# Computed effects of interface mutations in a minibinder against ParE

## Target surface and starting design

The binder covered a patch of the target built from one face of a helix, the aromatic-rich loop that follows it, and a lysine on a separate loop. The patch combines basic side chains with exposed hydrophobic ones. The target was ParE, a plasmid stabilization system protein from an unclassified Imperialibacter; ParE proteins are typically the toxin half of toxin-antitoxin pairs. The binder was an 83-residue helical minibinder. All structures and effects described here were computed from models and interface scores, not measured by experiment.

Target sequence: MGDTRTVVWSMESSKRIEEIKDFIRLKWTEKEVGMFLLDLRKFESIVKKFPYAYPSSPSVPEIRRAVISKHNSVVYQIDDNTVRVLTVFDNLKDNE

Starting binder sequence: SSEEAAKFLKSMENMVAQAADYLSPEKQQVLENILKQLDPGNLEDLEDFAEFIMDMLSEELEDNGEAFTVYQEGFQLYFEKIQ

Predicted complex (target, then binder):
């Protein structure tokens, strides 16, 4: 059995996801919302099996950033049995 | 089987090496990091990674206007030109 971690989405990450979905709806369509959600699902499927795939911050080594598309990144940390998603953001805004 | 997993892992290693010509250094490092974490005895993980390689490389090739495709047949990944 491979070691698959549980992925836990923080309240902050859930809030950011809803904000991004709303922004997409203002500019584009439900198709692009679906693509964003698919990017998140692909991230989840990879990181639960390969939590060390994405680079960590030099200043905070337990924090990692996954660039999941041209537009979005996911920030997460690794615990013994979990991958905890801390936030999601738009790459072009360079927001934290 | 362990022989099939070894063949598949070798094919993925070759594909990741090929991907260096088409991916940013950051994306290439992600693929290399996953290779280091793979359990060659876990065929399910190998299949998941193969899908990830193909998705990432296909997206990059499309974005760059490259006329190539990547696909899987059995335990082998292929990189082929499209006309």
């Amino acid at each position: 059995m491979g070691d698959t971690r549980t992925v836990v989405w923080s309240m902050e990450s859930s809030k950011r996801i809803e904000e991004i979905k709303d922004f997409i709806r203002l500019k584009w369509t439900e198709k692009e919302v679906g693509m964003f959600l698919l990017d998140l699902r692909k991230f989840e499927s990879i990181v639960k099996k390969f939590p060390y795939a994405y680079p960590s911050s030099p200043s905070v080594p337990e924090i990692r950033r996954a660039v999941i598309s041209k537009h979005n990144s996911v920030v997460y940390q690794i615990d013994d049995n979990t991958v905890r998603v801390l936030t999601v953001f738009d790459n072009l805004k360079d927001n934290e | 089987s362990s022989e099939e997993a070894a063949k598949f892992l070798k094919s993925m290693e070759n594909m990741v090496a090929q991907a260096a010509d088409y991916l940013s250094p950051e994306k290439q490092q992600v693929l290399e990091n996953i290779l280091k974490q793979l359990d060659p005895g876990n065929l399910e993980d190998l299949e998941d990674f193969a899908e990830f390689i193909m998705d990432m490389l296909s997206e990059e090739l499309e974005d760059n206007g490259e006329a190539f495709t990547v696909y899987q047949e059995g335990f082998q990944l292929y990189f082929e030109k499209i006309q």

In the starting model, binder helix 2 lay along the target loop. Val30 contacted Ala53 and Tyr54, Asn33 hydrogen-bonded to the backbone of Ala53, Ile34 contacted Phe50 and Ala53, and Gln37 hydrogen-bonded to the backbone of Tyr52. Leu38, in the loop after helix 2, touched Phe50. Binder helix 3 faced the target's lysines: Asp45 and Asp48 formed salt bridges with Lys49, and Asp63 formed one with Lys70. Phe52 rested on Ile46.

## 1. Q37I

Engineered into the starting design, the Q37I mutation was predicted to loosen binding to the target greatly. Gln37, on binder helix 2, had contacted target Phe50 and Tyr52 and hydrogen-bonded to the backbone of Tyr52. With Ile37 the model gave no reliable placement. Isoleucine cannot form that side-chain hydrogen bond, which probably contributed. The starting design remained the working design.

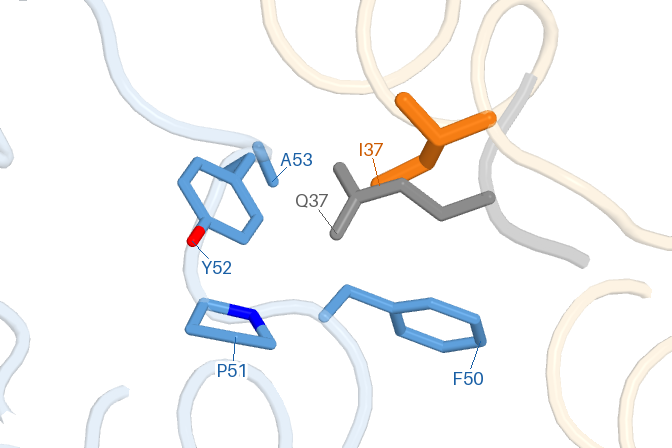
Close-up of Q37I near target Phe50, Pro51, Tyr52 and Ala53, with the old side chain gray, the new one orange and the target's residues blue. Throughout, dashed lines are the polar contacts of just the one model drawn; the text follows the consensus of the predictions, so the two can differ.

## 2. V30L+L38H+F52Y+D55G

The binder with V30L+L38H+F52Y+D55G was predicted to bind the target far less avidly than the working design, which was kept. Val30 had covered target Ala53 and Tyr54, Leu38 had met Phe50, and Phe52 had met Ile46; Asp55, on helix 3, only grazed Lys42. No dependable contacts could be assigned afterwards. Three hydrophobic contact positions changed together, two of them gaining polar groups, so the loss could not be assigned to any one.

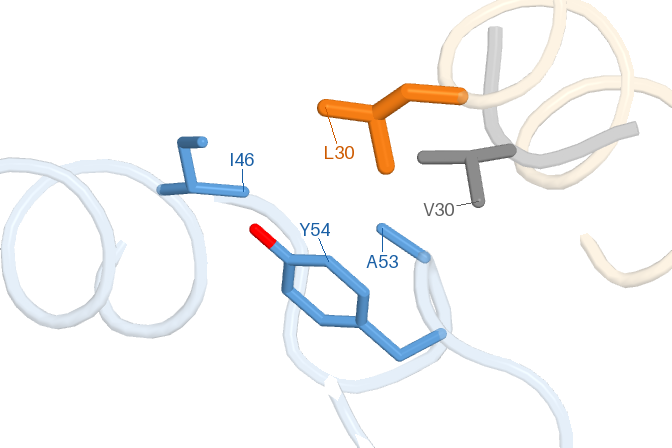
Close-up of V30L near target Ile46, Ala53 and Tyr54.

## 3. V30Q

In the V30Q variant, the interaction with the target was predicted to be strongly weakened. Val30, on binder helix 2, had made hydrophobic contact with target Ala53 and Tyr54; the pose with Gln30 was too uncertain to read. The likely reason is polarity, since glutamine would bring an amide into a contact that valine had made with hydrocarbon alone. Val30 stayed in the working design.

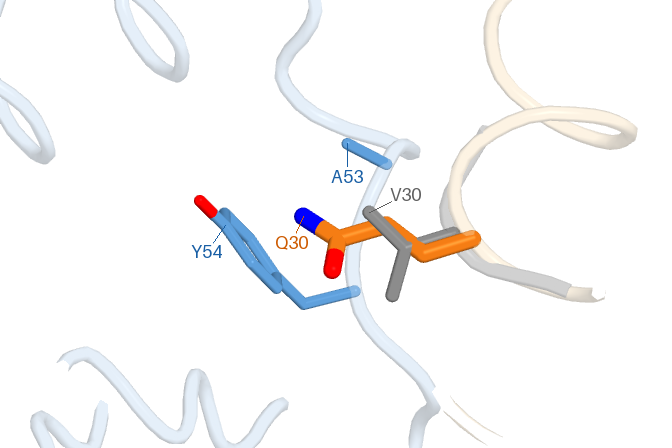
Close-up of V30Q near target Ala53 and Tyr54, with the variant laid onto the earlier design's pose.

## 4. Q37R+D48Y+F49H+D55E

Variant Q37R+D48Y+F49H+D55E behaved in the predictions as a severely compromised binder. Gln37 had bonded to the Tyr52 backbone and Asp48 had paired with target Lys49, while Phe49 and Asp55, both on helix 3, lay only at the edges of Phe50 and Lys42. The variant's contacts could not be modelled with confidence. Removing the acid at 48 and adding a positive charge at 37, on a lysine-rich surface, may have hurt, but the four effects were not separated. The working design was unchanged.

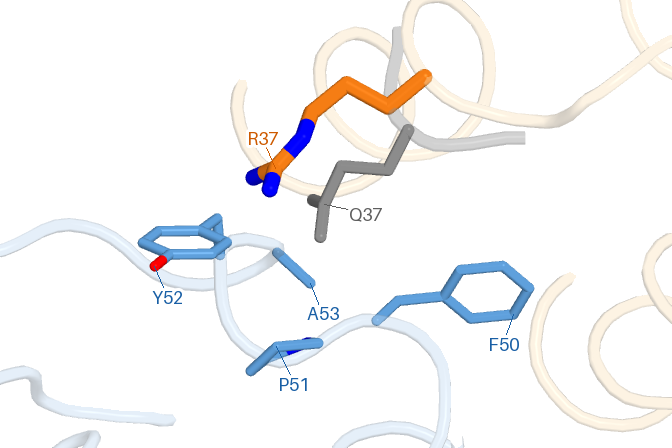
Close-up of Q37R near target Phe50, Pro51, Tyr52 and Ala53, with the variant laid onto the earlier design's pose.

## 5. I34F

Predicted affinity of the binder for the target following I34F, with the working design as reference, decreased greatly. Ile34, on binder helix 2, had sat against target Phe50 and Ala53. No trustworthy arrangement emerged for Phe34. Both residues are hydrophobic, so size is the likelier problem: the bulkier ring may not have fitted the space that isoleucine filled. Ile34 was retained.

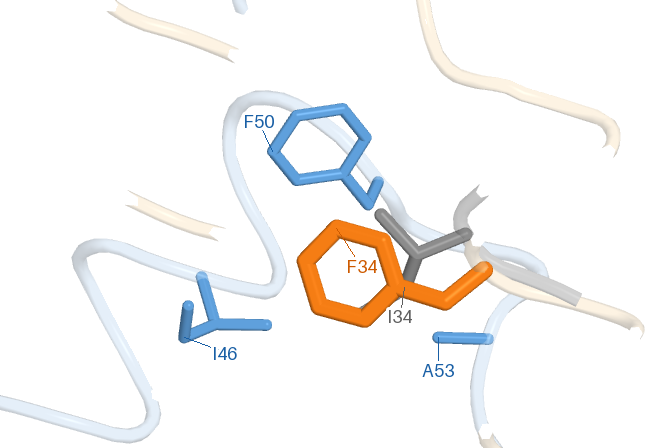
Close-up of I34F near target Ile46, Phe50 and Ala53.

## 6. A6K+I34L+Q37E+G65E

Engineered into the working design, the A6K+I34L+Q37E+G65E mutations were predicted to loosen binding to the target greatly. Ala6, on helix 1, and Gly65, in a loop, had made no steady target contact. Ile34 had rested on Phe50 and Ala53, and Gln37 had held the Tyr52 backbone. The new contacts were unresolved. Nothing in them showed which change was responsible, and the working design stood.

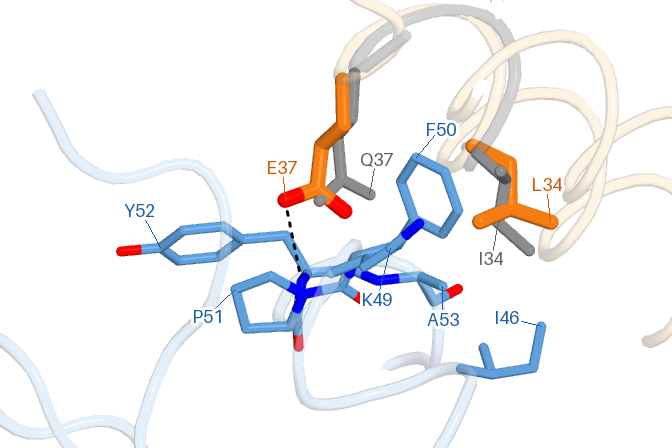
Close-up of Q37E and I34L near target Ile46, Lys49, Phe50, Pro51, Tyr52 and Ala53.

## 7. D45H

The binder with D45H was predicted to bind the target far more avidly than the working design, and it became the new working design. Asp45, on binder helix 3, had formed a salt bridge with target Lys49 and touched Phe50. His45 gave up the salt bridge but contacted both residues, and neighboring Glu44 now met Lys49 as well. An aromatic ring plausibly suits Phe50 better than a carboxylate does, while Asp48 still supplied negative charge near Lys49.

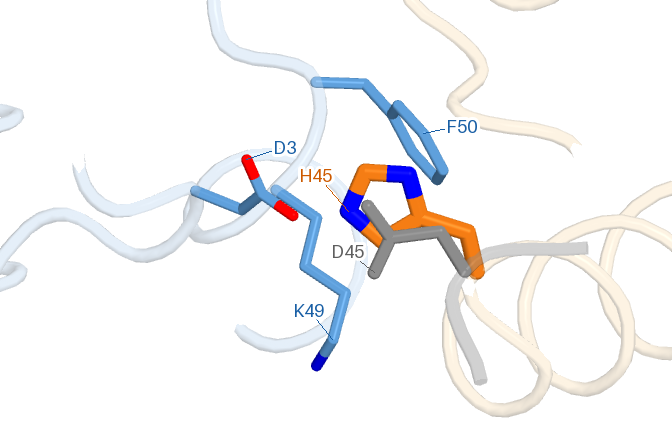
Close-up of D45H near target Asp3, Lys49 and Phe50.

## 8. M12L+Q37N+N42D+H45A

In the M12L+Q37N+N42D+H45A variant, the interaction with the target was predicted to be strongly weakened. Position 12, on helix 1, made no steady contact before or after. Asn37 lost everything Gln37 had held on target Phe50 and Tyr52, and Ala45 kept Phe50 but lost Lys49. In the loop before helix 3, Asp42 gained a salt bridge with Lys49, and Phe49 gained contact with Phe50. Asparagine is one carbon shorter than glutamine, which may explain the lost reach at 37. The His45 design was carried forward.

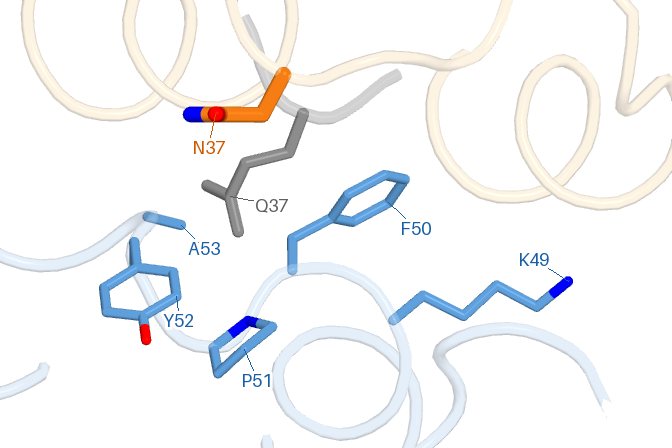
Close-up of Q37N near target Lys49, Phe50, Pro51, Tyr52 and Ala53.

## 9. N33Q+L38F+D39K+E44K

Variant N33Q+L38F+D39K+E44K behaved in the predictions as a severely compromised binder. Asn33 had hydrogen-bonded to the backbone of target Ala53, Leu38 had met Phe50, and Glu44 had paired with Lys49; Asp39, in the loop, lay near the like-charged Asp3. The altered contacts could not be established. E44K would set lysine against lysine, a probable source of repulsion, though the other changes may have contributed. The working design was kept.

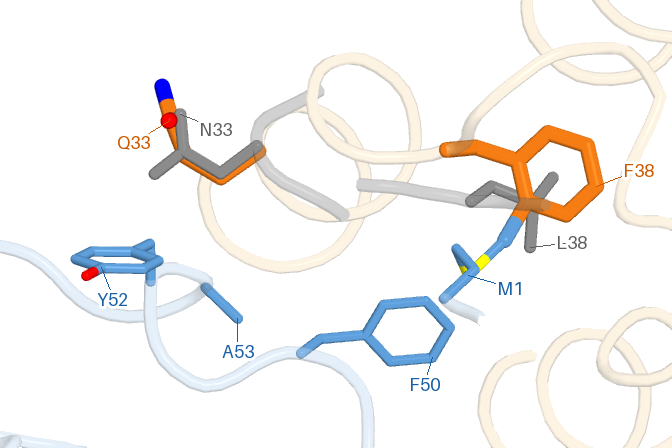
Close-up of N33Q and L38F near target Met1, Phe50, Tyr52 and Ala53.

## 10. E26Y+Q37E+E59D+Y71R

Predicted affinity of the binder for the target following E26Y+Q37E+E59D+Y71R, with the working design as reference, increased, and this variant became the new working design. Glu26, on helix 2, had made no steady contact; Tyr26 reached target Pro55 and Val67 and hydrogen-bonded to the backbone of Arg65 and Val67. Glu37 kept the Tyr52 backbone bond and added contact with Pro51. Asp59, on helix 3, and Arg71, on the binder's strand, made no steady contact. The gain fits the new contacts of Tyr26, but the mutations were made together.

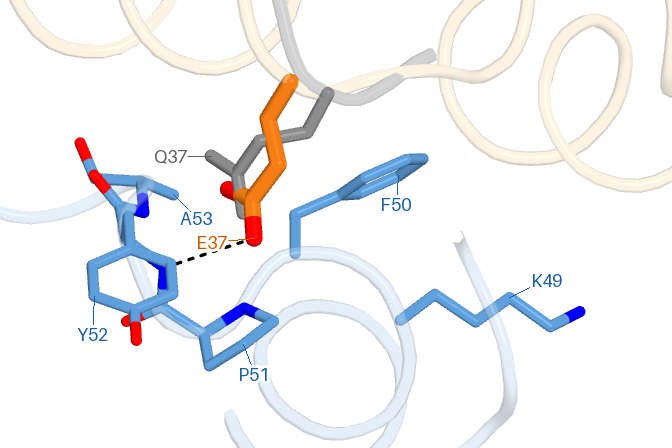
Close-up of Q37E near target Lys49, Phe50, Pro51, Tyr52 and Ala53.

## 11. F49A

Engineered into the working design, the F49A mutation was predicted to loosen binding to the target. Phe49, on helix 3, had made no steady target contact, whereas Ala49 touched Phe50. His45 also gained a hydrogen bond to the backbone of target Lys49, but Glu44 lost its salt bridge with Lys49 and Glu37 lost Pro51. The lost salt bridge may have outweighed the gains, though the contacts explain the result only partly. Phe49 was retained.

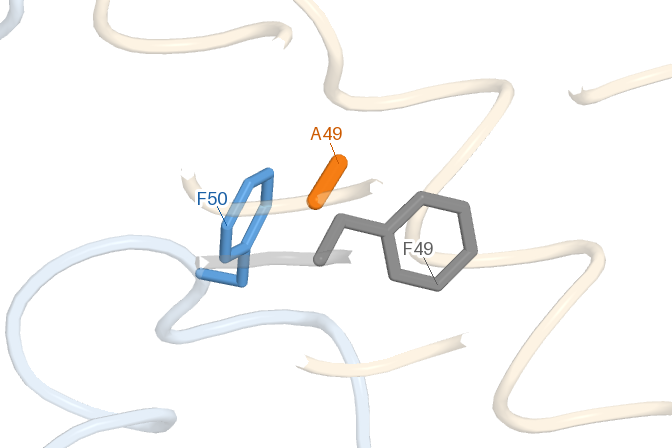
Close-up of F49A near target Phe50.

## 12. Y26E

The binder with Y26E was predicted to bind the target less avidly than the working design, which was kept. This mutation restored the starting residue at 26 alone. Glu26 lost Tyr26's contacts with target Pro55 and Val67 and its hydrogen bonds to the backbone of Arg65 and Val67; Glu37 also lost Pro51. The result supports a real share for Tyr26 in the earlier gain, probably because tyrosine combines an aromatic ring with a hydroxyl.

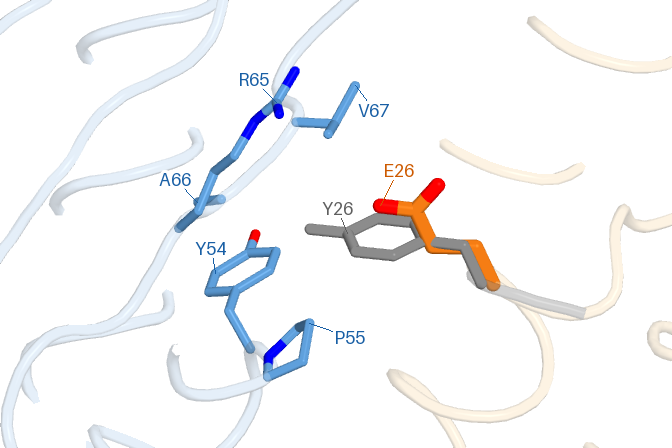
Close-up of Y26E near target Tyr54, Pro55, Arg65, Ala66 and Val67.

## 13. D48Q

In the D48Q variant, the interaction with the target was predicted to be weakened. Asp48, on helix 3, had formed a salt bridge with target Lys49. Gln48 touched Ile46, Lys49 and Phe50, a wider set of neighbors, but carried no charge. The lost charge pairing apparently mattered more than the added contact. Asp48 stayed.

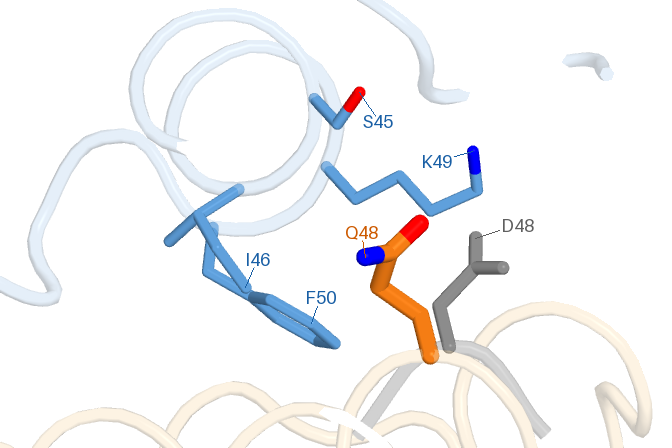
Close-up of D48Q near target Ser45, Ile46, Lys49 and Phe50.

## 14. D55G

Variant D55G behaved in the predictions as a compromised binder. In the working design Asp55, on helix 3, formed a salt bridge with target Lys42; Gly55 has no side chain and made no steady contact. Loss of that charge pair is the simplest explanation, although glycine also tends to loosen helices. Asp55 was retained.

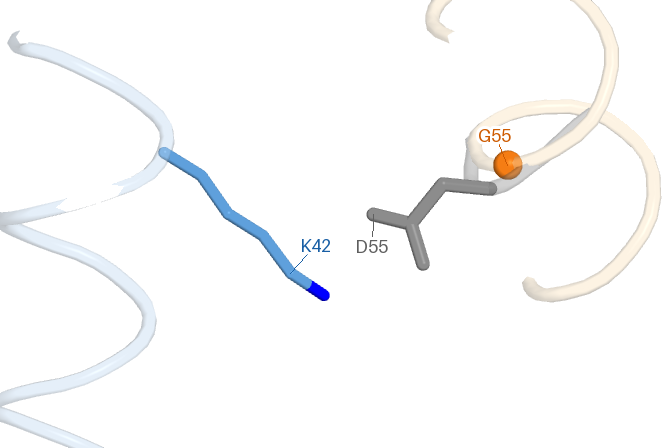
Close-up of D55G near target Lys42.

## 15. M12L+Y26E+E37S+H45S

Predicted affinity of the binder for the target following M12L+Y26E+E37S+H45S, with the working design as reference, decreased greatly. Glu26 again lost all steady contact, Ser37 kept only Tyr52 without the backbone hydrogen bond, and Ser45 exchanged Phe50 for a hydrogen bond to target Asp3. Position 12 remained without contact. The pose shifted, and the salt bridges from Glu44, Asp55 and Asp63 to Lys49, Lys42 and Lys70 disappeared. Small serines probably could not replace the larger side chains, but the separate costs were not resolved. The working design stood.

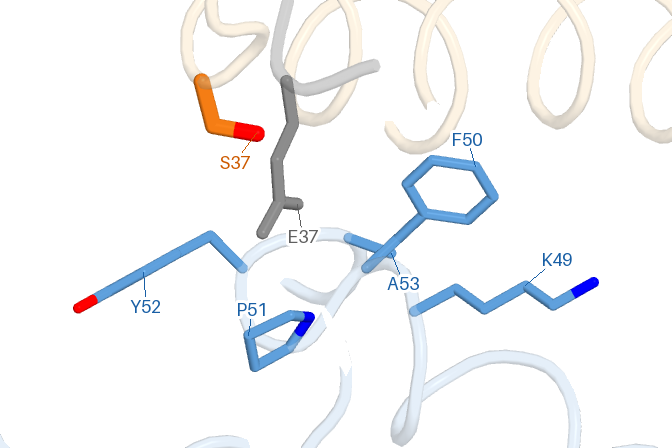
Close-up of E37S near target Lys49, Phe50, Pro51, Tyr52 and Ala53.

## 16. Y26F+N33W+I34W+F52L

Engineered into the working design, the Y26F+N33W+I34W+F52L mutations were predicted to loosen binding to the target greatly. Tyr26 had bonded to the backbone of target Arg65 and Val67, Asn33 to that of Ala53; Ile34 had met Phe50 and Ala53, and Phe52 had met Ile46. The replacement contacts remained undetermined. Two tryptophans side by side on helix 2 were probably too bulky, though this was not tested separately. No mutation was carried forward.

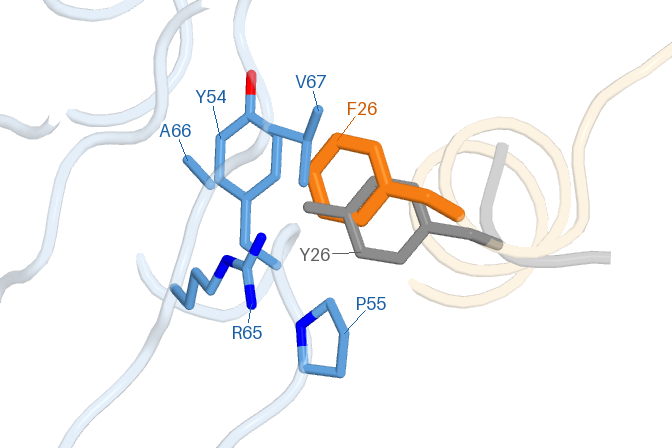
Close-up of Y26F near target Tyr54, Pro55, Arg65, Ala66 and Val67, with the variant laid onto the earlier design's pose.

## 17. Y26F+I34M+L38N+D55M

The binder with Y26F+I34M+L38N+D55M was predicted to bind the target far less avidly than the working design, which was kept. The mutations affected Tyr26's backbone hydrogen bonds, the contacts of Ile34 and Leu38 with target Phe50, and Asp55's salt bridge with Lys42. The modelled interface was too uncertain to compare in detail. Phenylalanine lacks tyrosine's hydroxyl and methionine lacks aspartate's charge, so lost polar pairing is a plausible contributor.

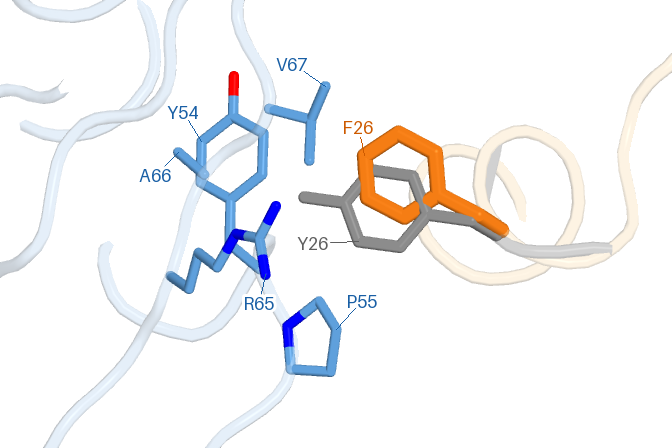
Close-up of Y26F near target Tyr54, Pro55, Arg65, Ala66 and Val67, with the variant laid onto the earlier design's pose.

## 18. I34L+L38W+H45Q+F52N

In the I34L+L38W+H45Q+F52N variant, the interaction with the target was predicted to be strongly weakened. Ile34, Leu38 and His45 had all touched target Phe50, and Phe52 had touched Ile46. The model did not settle on a credible set of new contacts. Polar asparagine probably suited Ile46 poorly, but the shares of the four changes remained unknown. The working design was again retained.

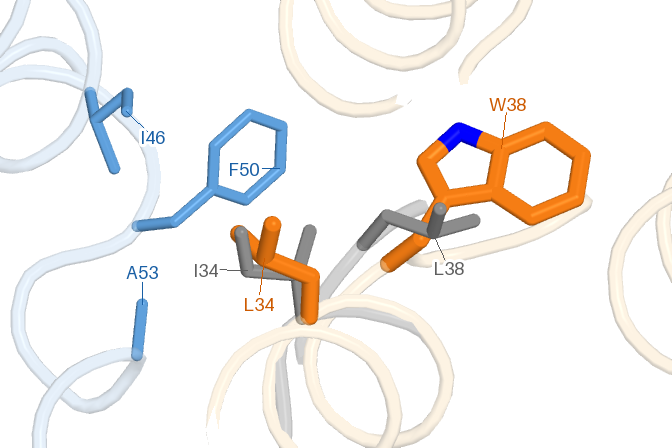
Close-up of I34L and L38W near target Ile46, Phe50 and Ala53.

## Final design

The best design overall was the one carrying D45H together with E26Y+Q37E+E59D+Y71R. It was predicted to bind far more strongly than the starting design, and its interface was modelled with confidence.

Final binder sequence: SSEEAAKFLKSMENMVAQAADYLSPYKQQVLENILKELDPGNLEHLEDFAEFIMDMLSDELEDNGEAFTVRQEGFQLYFEKIQ

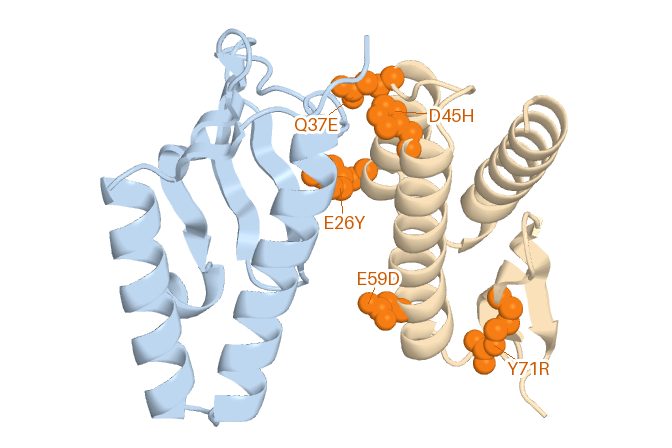
The whole final complex, with the target pale blue, the binder pale orange and the side chains that differ from the start shown as orange spheres.

## What this target wants from a binder

The predictions favor a helix laid along the target's Phe50–Pro55 loop, with a compact hydrophobic residue at binder position 30, where glutamine alone was costly. Isoleucine was best at 34: phenylalanine failed alone, and leucine, methionine and tryptophan failed in combinations. Asn33 and Leu38 also appear worth keeping, though their replacements were never tested singly.

Position 37 needs a side chain that reaches the Tyr52 backbone and can hydrogen-bond there. Glutamine and glutamate both did so, but whether glutamate is better was not isolated. Position 26 favors tyrosine, which reaches Pro55, Arg65 and Val67; the value of its hydroxyl is suggested, not proven.

On the helix facing Lys42 and Lys49, the predictions favor acids at 48 and 55, with Glu44 in support. Yet more acid was not always better: histidine clearly surpassed aspartate at 45, beside Phe50. An aromatic residue at 52 suits Ile46, although the evidence comes only from combined changes. Phe49 should also be kept, even without a steady contact of its own. The main things to avoid are polar groups in the hydrophobic contacts, oversized rings at 34, and the loss of negative charge near the lysines.